# Side-chain replacements in a minibinder against a DUF7674 protein

The target was a DUF7674 domain-containing protein from the Rhizobium/Agrobacterium group.

Target sequence: MSRISINFTTDLAERFEALKAVFSEHLHDNSGEILPHILVSDYLRRAQQCKNEQWVARFFAALETNFSGDYDDELSELLSVSVLEHIDPLNASDRELIQFLGMRMREEHRRIFGI

Starting binder sequence: DNIARREEGERSRERLKRQIRRIRSYLMERRRRKGALIRELERLEKRGGGASRERMRRYKERIKRREKIIRELEEALERRERELRAT

Folding the sequences together gives this model.
């Protein structure tokens, strides 16, 4: 696992109070090891649970800031595989998250699902 | 003392079992997504043409990155499975 993805997912829990419990549980359940693809997917589900809270828009803005769409970009790969691929446009609850995606992430989401 | 040690052992085993189930679920999803990319690449290769070459390169790179992630998750799963057997 790359330090870039570990640092990014750790920094998200430092910035967003609602994610601290998710991060702490992940560490506890994994004996201190961070698995960024699992962790960021869990962050996504927490944001879904809290979709009406103000921090959620800021959370997705932080993701967009780190998303270039470049195949060599480790964070863009992390977000594509473990966030965007988990937002199913055929699922009503998942569709509610699409409104938060910035321009680059929304374009990639459309490409992933052929929409 | 003996009761407390036994209860902590049970909690540790349950944590490992949860993590194994979650990693297996993520592996299944990642393998499915890789398959979809391979099928899309095959469709592009059948069409041919110079305009498609850049898209094919991008799909090949996405497939390689998913293979790397799958290997990393497989290794994490193996560690948990070994740890569970040791309990």
């Amino acid at each position: 696992m790359s330090r870039i993805s570990i640092n990014f997912t750790t920094d998200l829990a430092e910035r967003f109070e609602a994610l601290k419990a998710v991060f702490s549980e992940h560490l506890h359940d994994n004996s201190g090891e961070i698995l960024p693809h699992i962790l960021v997917s869990d962050y996504l589900r927490r944001a879904q649970q809290c979709k009406n809270e103000q921090w959620v828009a800021r959370f997705f803005a932080a993701l967009e800031t780190n998303f270039s769409g470049d195949y060599d970009d480790e964070l863009s790969e992390l977000l594509s595989v473990s966030v965007l691929e988990h937002i199913d446009p055929l699922n009503a609850s998942d569709r509610e998250l699409i409104q938060f995606l910035g321009m680059r992430m929304r374009e990639e989401h459309r490409r992933i699902f052929g929409i | 003392d003996n009761i407390a040690r036994r209860e902590e052992g049970e909690r540790s085993r349950e944590r490992l079992k949860r993590q194994i189930r979650r990693i297996r679920s993520y592996l299944m999803e990642r393998r499915r997504r890789k398959g979809a990319l391979i099928r899309e690449l095959e469709r592009l290769e059948k069409r041919g043409g110079g305009a498609s070459r850049e898209r094919m390169r991008r799909y090949k790179e996405r497939i390689k990155r998913r293979e790397k992630i799958i290997r990393e998750l497989e290794e994490a799963l193996e560690r948990r499975e070994r740890e569970l057997r040791a309990t």

All structures and changes in binding were computed, not measured.

## R18E, R58L, R62E and R80N

Predicted affinity was lower with R18E, R58L, R62E and R80N, so the starting design remained the running best. Binder Arg18, Arg62 and Arg80 had formed salt bridges with target Asp29, Glu108 and Glu33, respectively, while binder Arg58 hydrogen-bonded to target Tyr71. The mutant could not be placed reliably. Removing positive charges opposite acidic residues was a plausible cause, although no replacement was isolated.

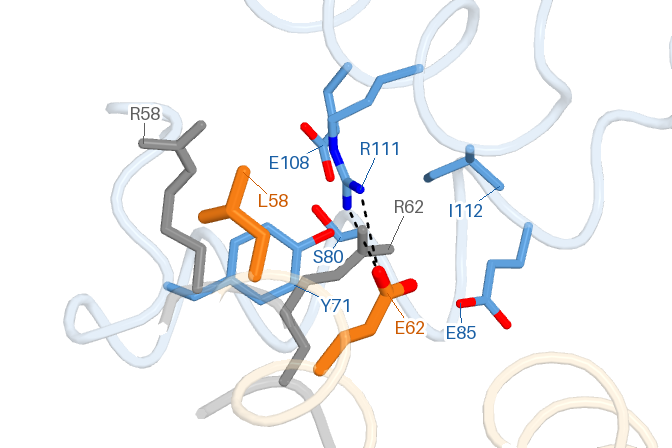
R62E and R58L near target Tyr71, Glu108 and Arg111, with old side chains gray, new ones orange and target residues blue. The close-ups each come from a single predicted structure, whose polar contacts are dashed; the text counts only contacts that most of the models share.

## I69L

The I69L mutant was predicted to bind far better and became the running best. Binder Ile69 had touched target His37, Glu77 and Val81, whereas leucine lay against Met1 and His37. Elsewhere, binder Arg22 gained contacts with target Ile38 and Ser41, and binder Arg30 lost hydrogen bonds to target Ser82 and His86. Leucine branches farther from the backbone than isoleucine, which may have let the helices settle more favorably.

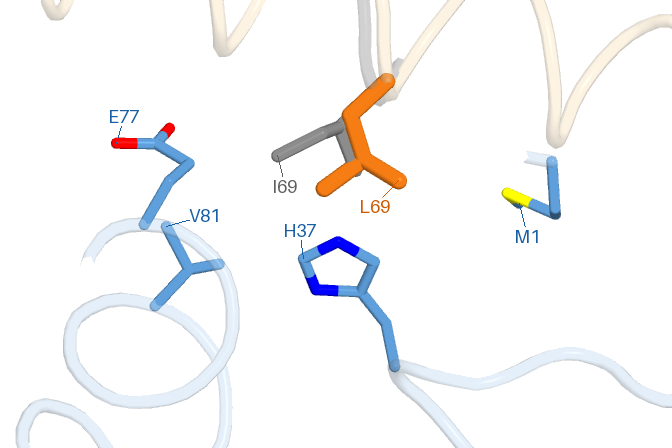
I69L with target Met1, His37, Glu77 and Val81.

## R22D, R62D and E72M

Together, R22D, R62D and E72M had a strongly negative predicted effect. Binder Arg22 had paired with target Asp42, binder Arg62 had skirted a largely acidic patch, and binder Glu72 had rested on target Met1. The new arrangement was uncertain, but the aspartates probably faced repulsion from the target's carboxylates.

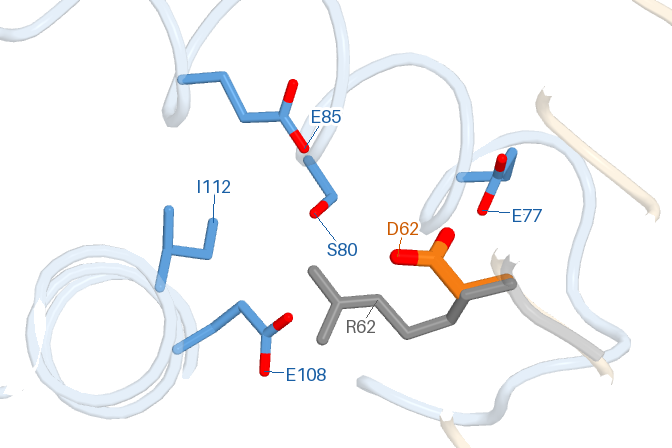
R62D, laid onto the earlier design's pose, near target Glu77, Glu85 and Glu108.

## R33M

The R33M mutant was expected to be a much weaker binder. Binder Arg33 had lain against target Glu85 and formed a salt bridge with it. No dependable model of the new complex emerged. Since methionine is long but uncharged, the result suggested that the charge mattered.

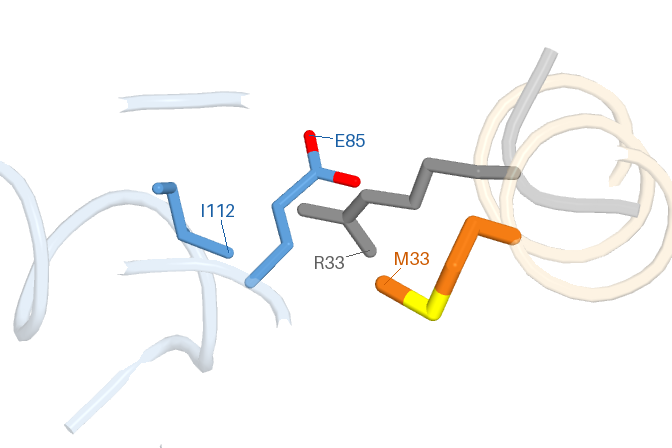
R33M with target Glu85 and Ile112.

## L69H

Predicted affinity was far lower with L69H. Binder Leu69 had fitted against target Met1 and His37, and the histidine's contacts could not be established. A rigid, polar ring may have been a poor match for a site that accommodated an aliphatic side chain.

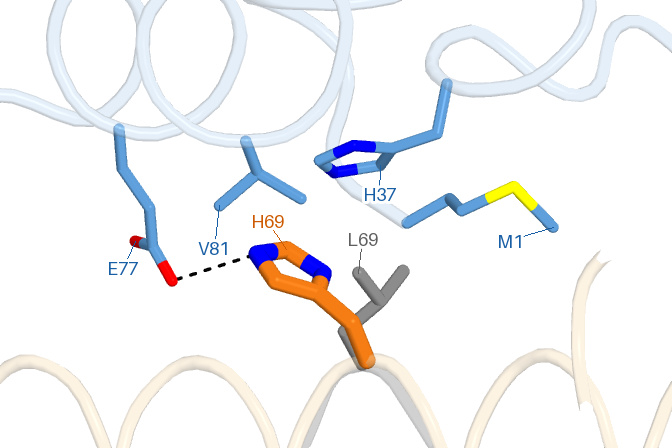
L69H among target Met1, His37, Glu77 and Val81.

## Y26L, R79L and R80M

Combining Y26L, R79L and R80M gave much worse predicted binding. Binder Tyr26 had nestled among target His37, Ile38 and His86 and hydrogen-bonded to Ser82, while binder Arg79 and Arg80 paired with target Glu33. The mutant's position was unresolved, but its nonpolar replacements lacked the chemistry for those polar interactions, and any of them could have contributed.

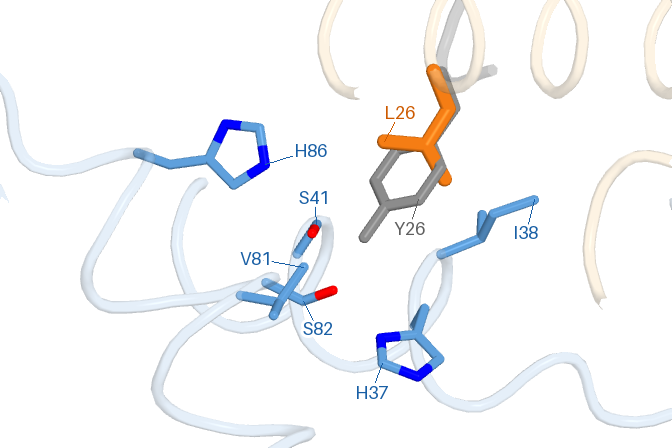
Y26L with target His37, Ile38, Ser82 and His86.

## Y26F

On its own, Y26F had a negative predicted effect. Binder Phe26 stayed against target Ile38 and reached Ser41, but lost tyrosine's hydrogen bond to target Ser82 and its contacts with His37 and His86. New hydrogen bonds from binder Arg15, Gln19 and Arg30 apparently did not compensate, suggesting a role for the tyrosine hydroxyl.

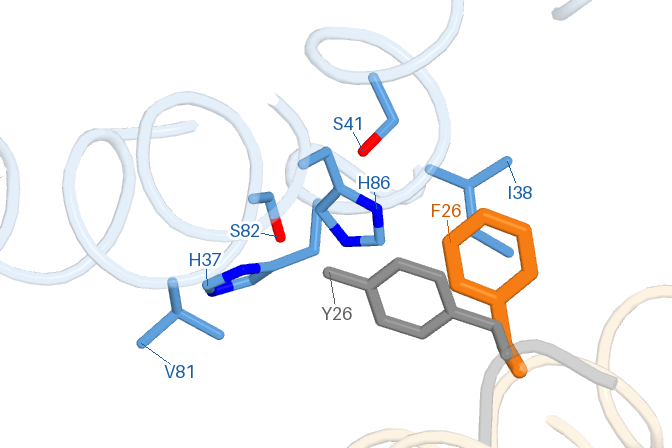
Y26F with target Ile38, Ser41 and Ser82.

## Y26F, R65K and L69I

The mutant carrying Y26F, R65K and L69I was predicted to bind worse. Binder Lys65 preserved arginine's contacts with target Tyr71 and Glu77. Binder Phe26, however, lacked the bond to target Ser82, and binder Ile69 exchanged target Met1 for Val81. The earlier single replacements pointed to positions 26 and 69 as the likelier causes.

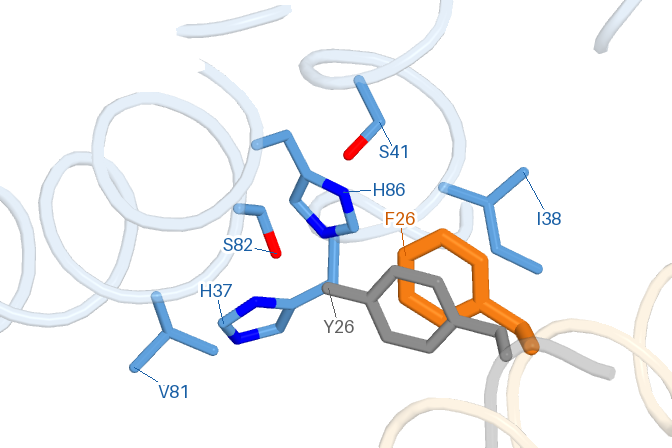
Y26F beside target His37, Ile38, Ser41 and Ser82.

## R22Q, Y26F, E29D and R33Q

A much weaker binder was expected from R22Q, Y26F, E29D and R33Q. Binder Arg22 and Arg33 had paired with target Asp42 and Glu85, respectively, whereas binder Glu29 had only grazed target His86. The complex could not be modelled with confidence. Neutral glutamines cannot form salt bridges, which probably compounded the loss of the tyrosine hydroxyl.

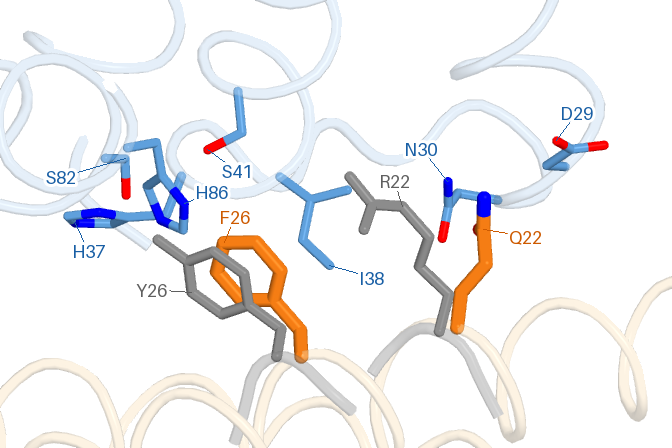
Y26F and R22Q with target His37, Ile38, Ser41 and Ser82.

## R30Y, L69N, E72I and R80K

With R30Y, L69N, E72I and R80K, predicted affinity was much lower. Binder Arg30 had engaged target Glu85 and the backbone of Val81. Binder Leu69 and Glu72 had touched target Met1, and binder Arg80 had paired with target Glu33. The new contacts were unknown, but lost charge at position 30 and added polarity at 69 were both possible explanations.

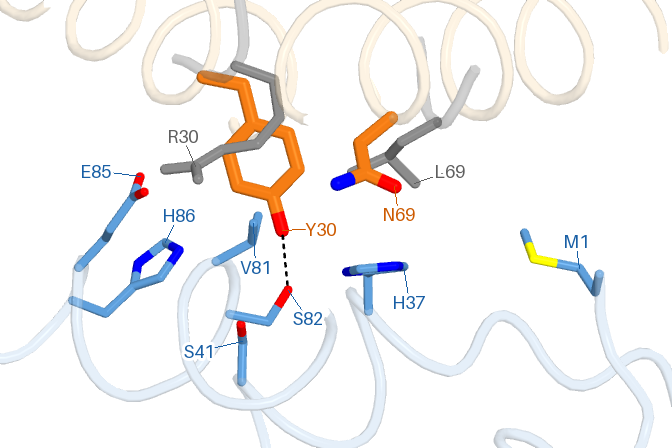
R30Y and L69N with target Met1, His37, Val81 and Glu85.

## E83Y

The E83Y mutant was predicted to bind far worse. Neither glutamate nor tyrosine at this binder position touched the target consistently, so local contacts did not explain the result. Among more distant changes, binder Arg22 lost contact with target Ile38 and Ser41, and binder Tyr26 with target His37, hinting at an indirect effect.

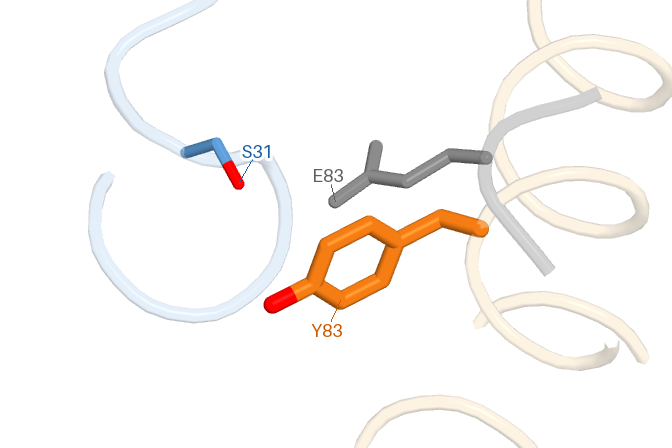
E83Y with target Ser31.

## R65K

R65K alone gave higher predicted affinity and joined I69L in the running best. Like the arginine, binder Lys65 hydrogen-bonded to the backbone of target Tyr71 and touched Glu77. It gave up packing against Tyr71 but gained a salt bridge to target Asp72. Lysine's compact charged tip may have suited this loop better.

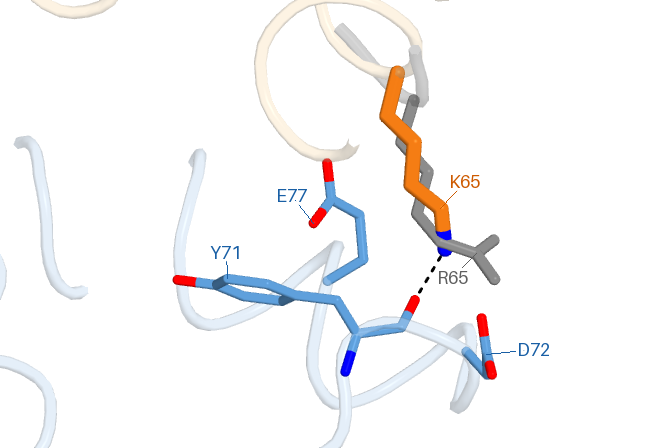
R65K with target Tyr71, Asp72 and Glu77.

## Y26F in the Lys65 background

In the new running best, the predicted effect of Y26F was strongly negative. Binder Phe26 contacted target His37, Ile38 and Ser41, but no longer Ser82 or His86. Nearby, binder Arg30 lost its interactions with target Glu85 and the Val81 backbone. The repeated penalty supported the inference that the hydroxyl helped anchor this region.

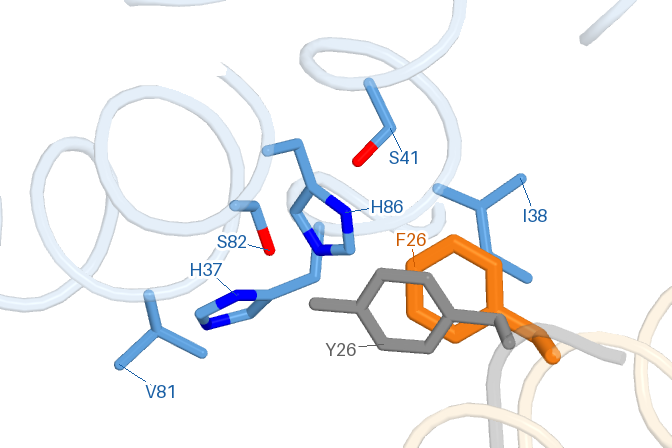
Y26F among target His37, Ile38, Ser41, Ser82 and His86.

## E40R

Predicted affinity was essentially unchanged by E40R, and this mutant was not carried forward. Binder Glu40 had made no lasting target contact, whereas arginine hydrogen-bonded to the backbone of target Ile112. Such a peripheral bond may have offered little advantage over bonding to water.

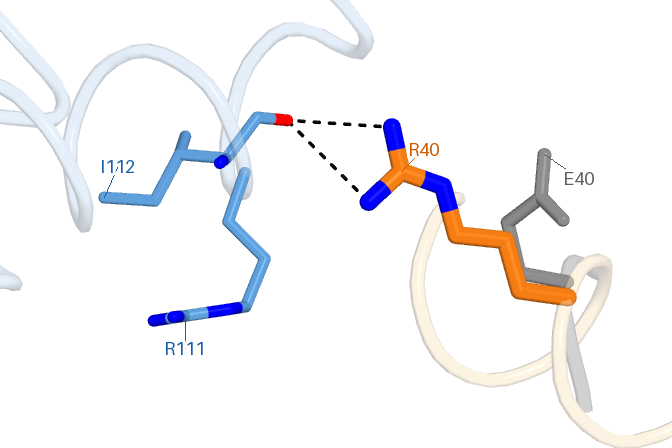
E40R with target Arg111 and Ile112.

## E40R, R62K and L73I

The mutant combining E40R, R62K and L73I was expected to be a stronger binder and became the running best. Binder Arg40 only brushed the target's C-terminus. Binder Lys62 stayed against target Tyr71 but lost arginine's salt bridge to Glu85, while binder Ile73 kept leucine's contact with target Met1 and added Ile38. Extra hydrophobic packing may have helped. The neutral result for E40R alone pointed toward the other replacements, but their contributions were not separated.

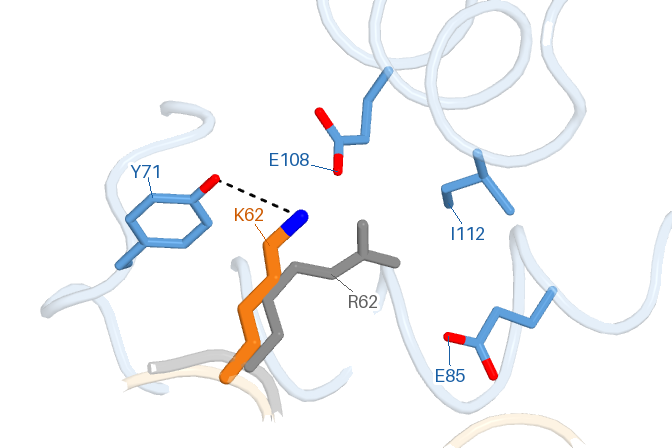
R62K with target Tyr71, Glu85, Glu108 and Ile112.

## Q19A, E29V, R43A and E61R

The predicted effect of Q19A, E29V, R43A and E61R was positive, and all were retained. Binder Glu61 had sat near the like-charged target Asp72, with which arginine now formed a salt bridge. Binder Val29 gained contact with target His86. Binder Ala19 still touched target Asp29 but lost glutamine's hydrogen bond to Asn30, and binder position 43 had no consistent partner before or after. Turning repulsion into attraction was a plausible benefit, though it was not tested alone.

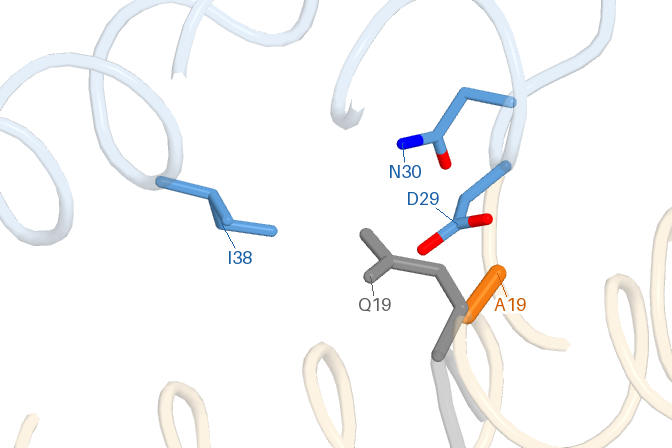
Q19A with target Asp29, Asn30 and Ile38.

## Q19A, E29V, E40R, R43A, E61R, R62K, R65K, I69L and L73I together

The overall best design carried these replacements. It was predicted to bind far better than the starting design, and its interface was modelled with confidence.

Final binder sequence: DNIARREEGERSRERLKRAIRRIRSYLMVRRRRKGALIRRLEALEKRGGGASRERMRRYKRKIKKREKLIREIEEALERRERELRAT

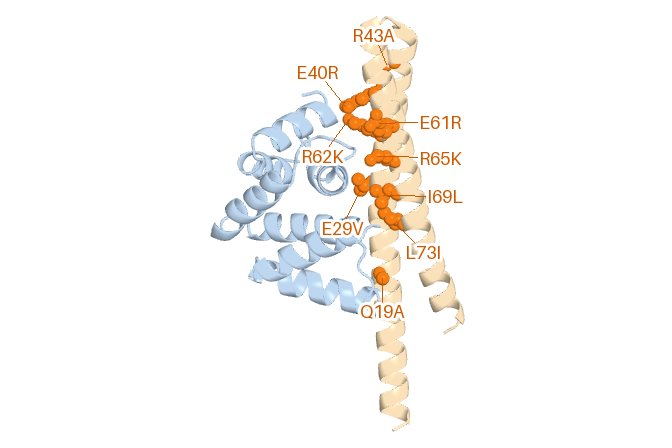
The final complex, with the target pale blue, the binder pale orange and side chains that differ from the start as orange spheres.

The predictions favored a closely fitted center surrounded by positive charges facing the target's acidic residues. At the center, binder position 26 preferred tyrosine, whose ring met target Ile38 and His86 and whose hydroxyl could bond to Ser82 and His37. Binder position 69, against target Met1 and His37, preferred leucine to isoleucine or histidine. Binder Ile23 and Val29 supplied further nonpolar contact.

Around this center, single replacements supported arginine at binder position 33, beside target Glu85, and lysine at 65, beside target Asp72 and Glu77. Modelled contacts and combined mutants gave less direct support to other pairings: binder Arg18 with target Asp29, binder Arg22 with target Asp42, binder Arg30 with target Glu85, binder Arg61 with target Asp72, and binder Arg79 and Arg80 with target Glu33.

The predictions argued against neutralizing or reversing those charges, removing the hydroxyl of binder Tyr26, placing polar residues at binder position 69, or introducing tyrosine at 83. They favored matching charge and side-chain shape over simply adding a hydrogen bond at the edge of the interface.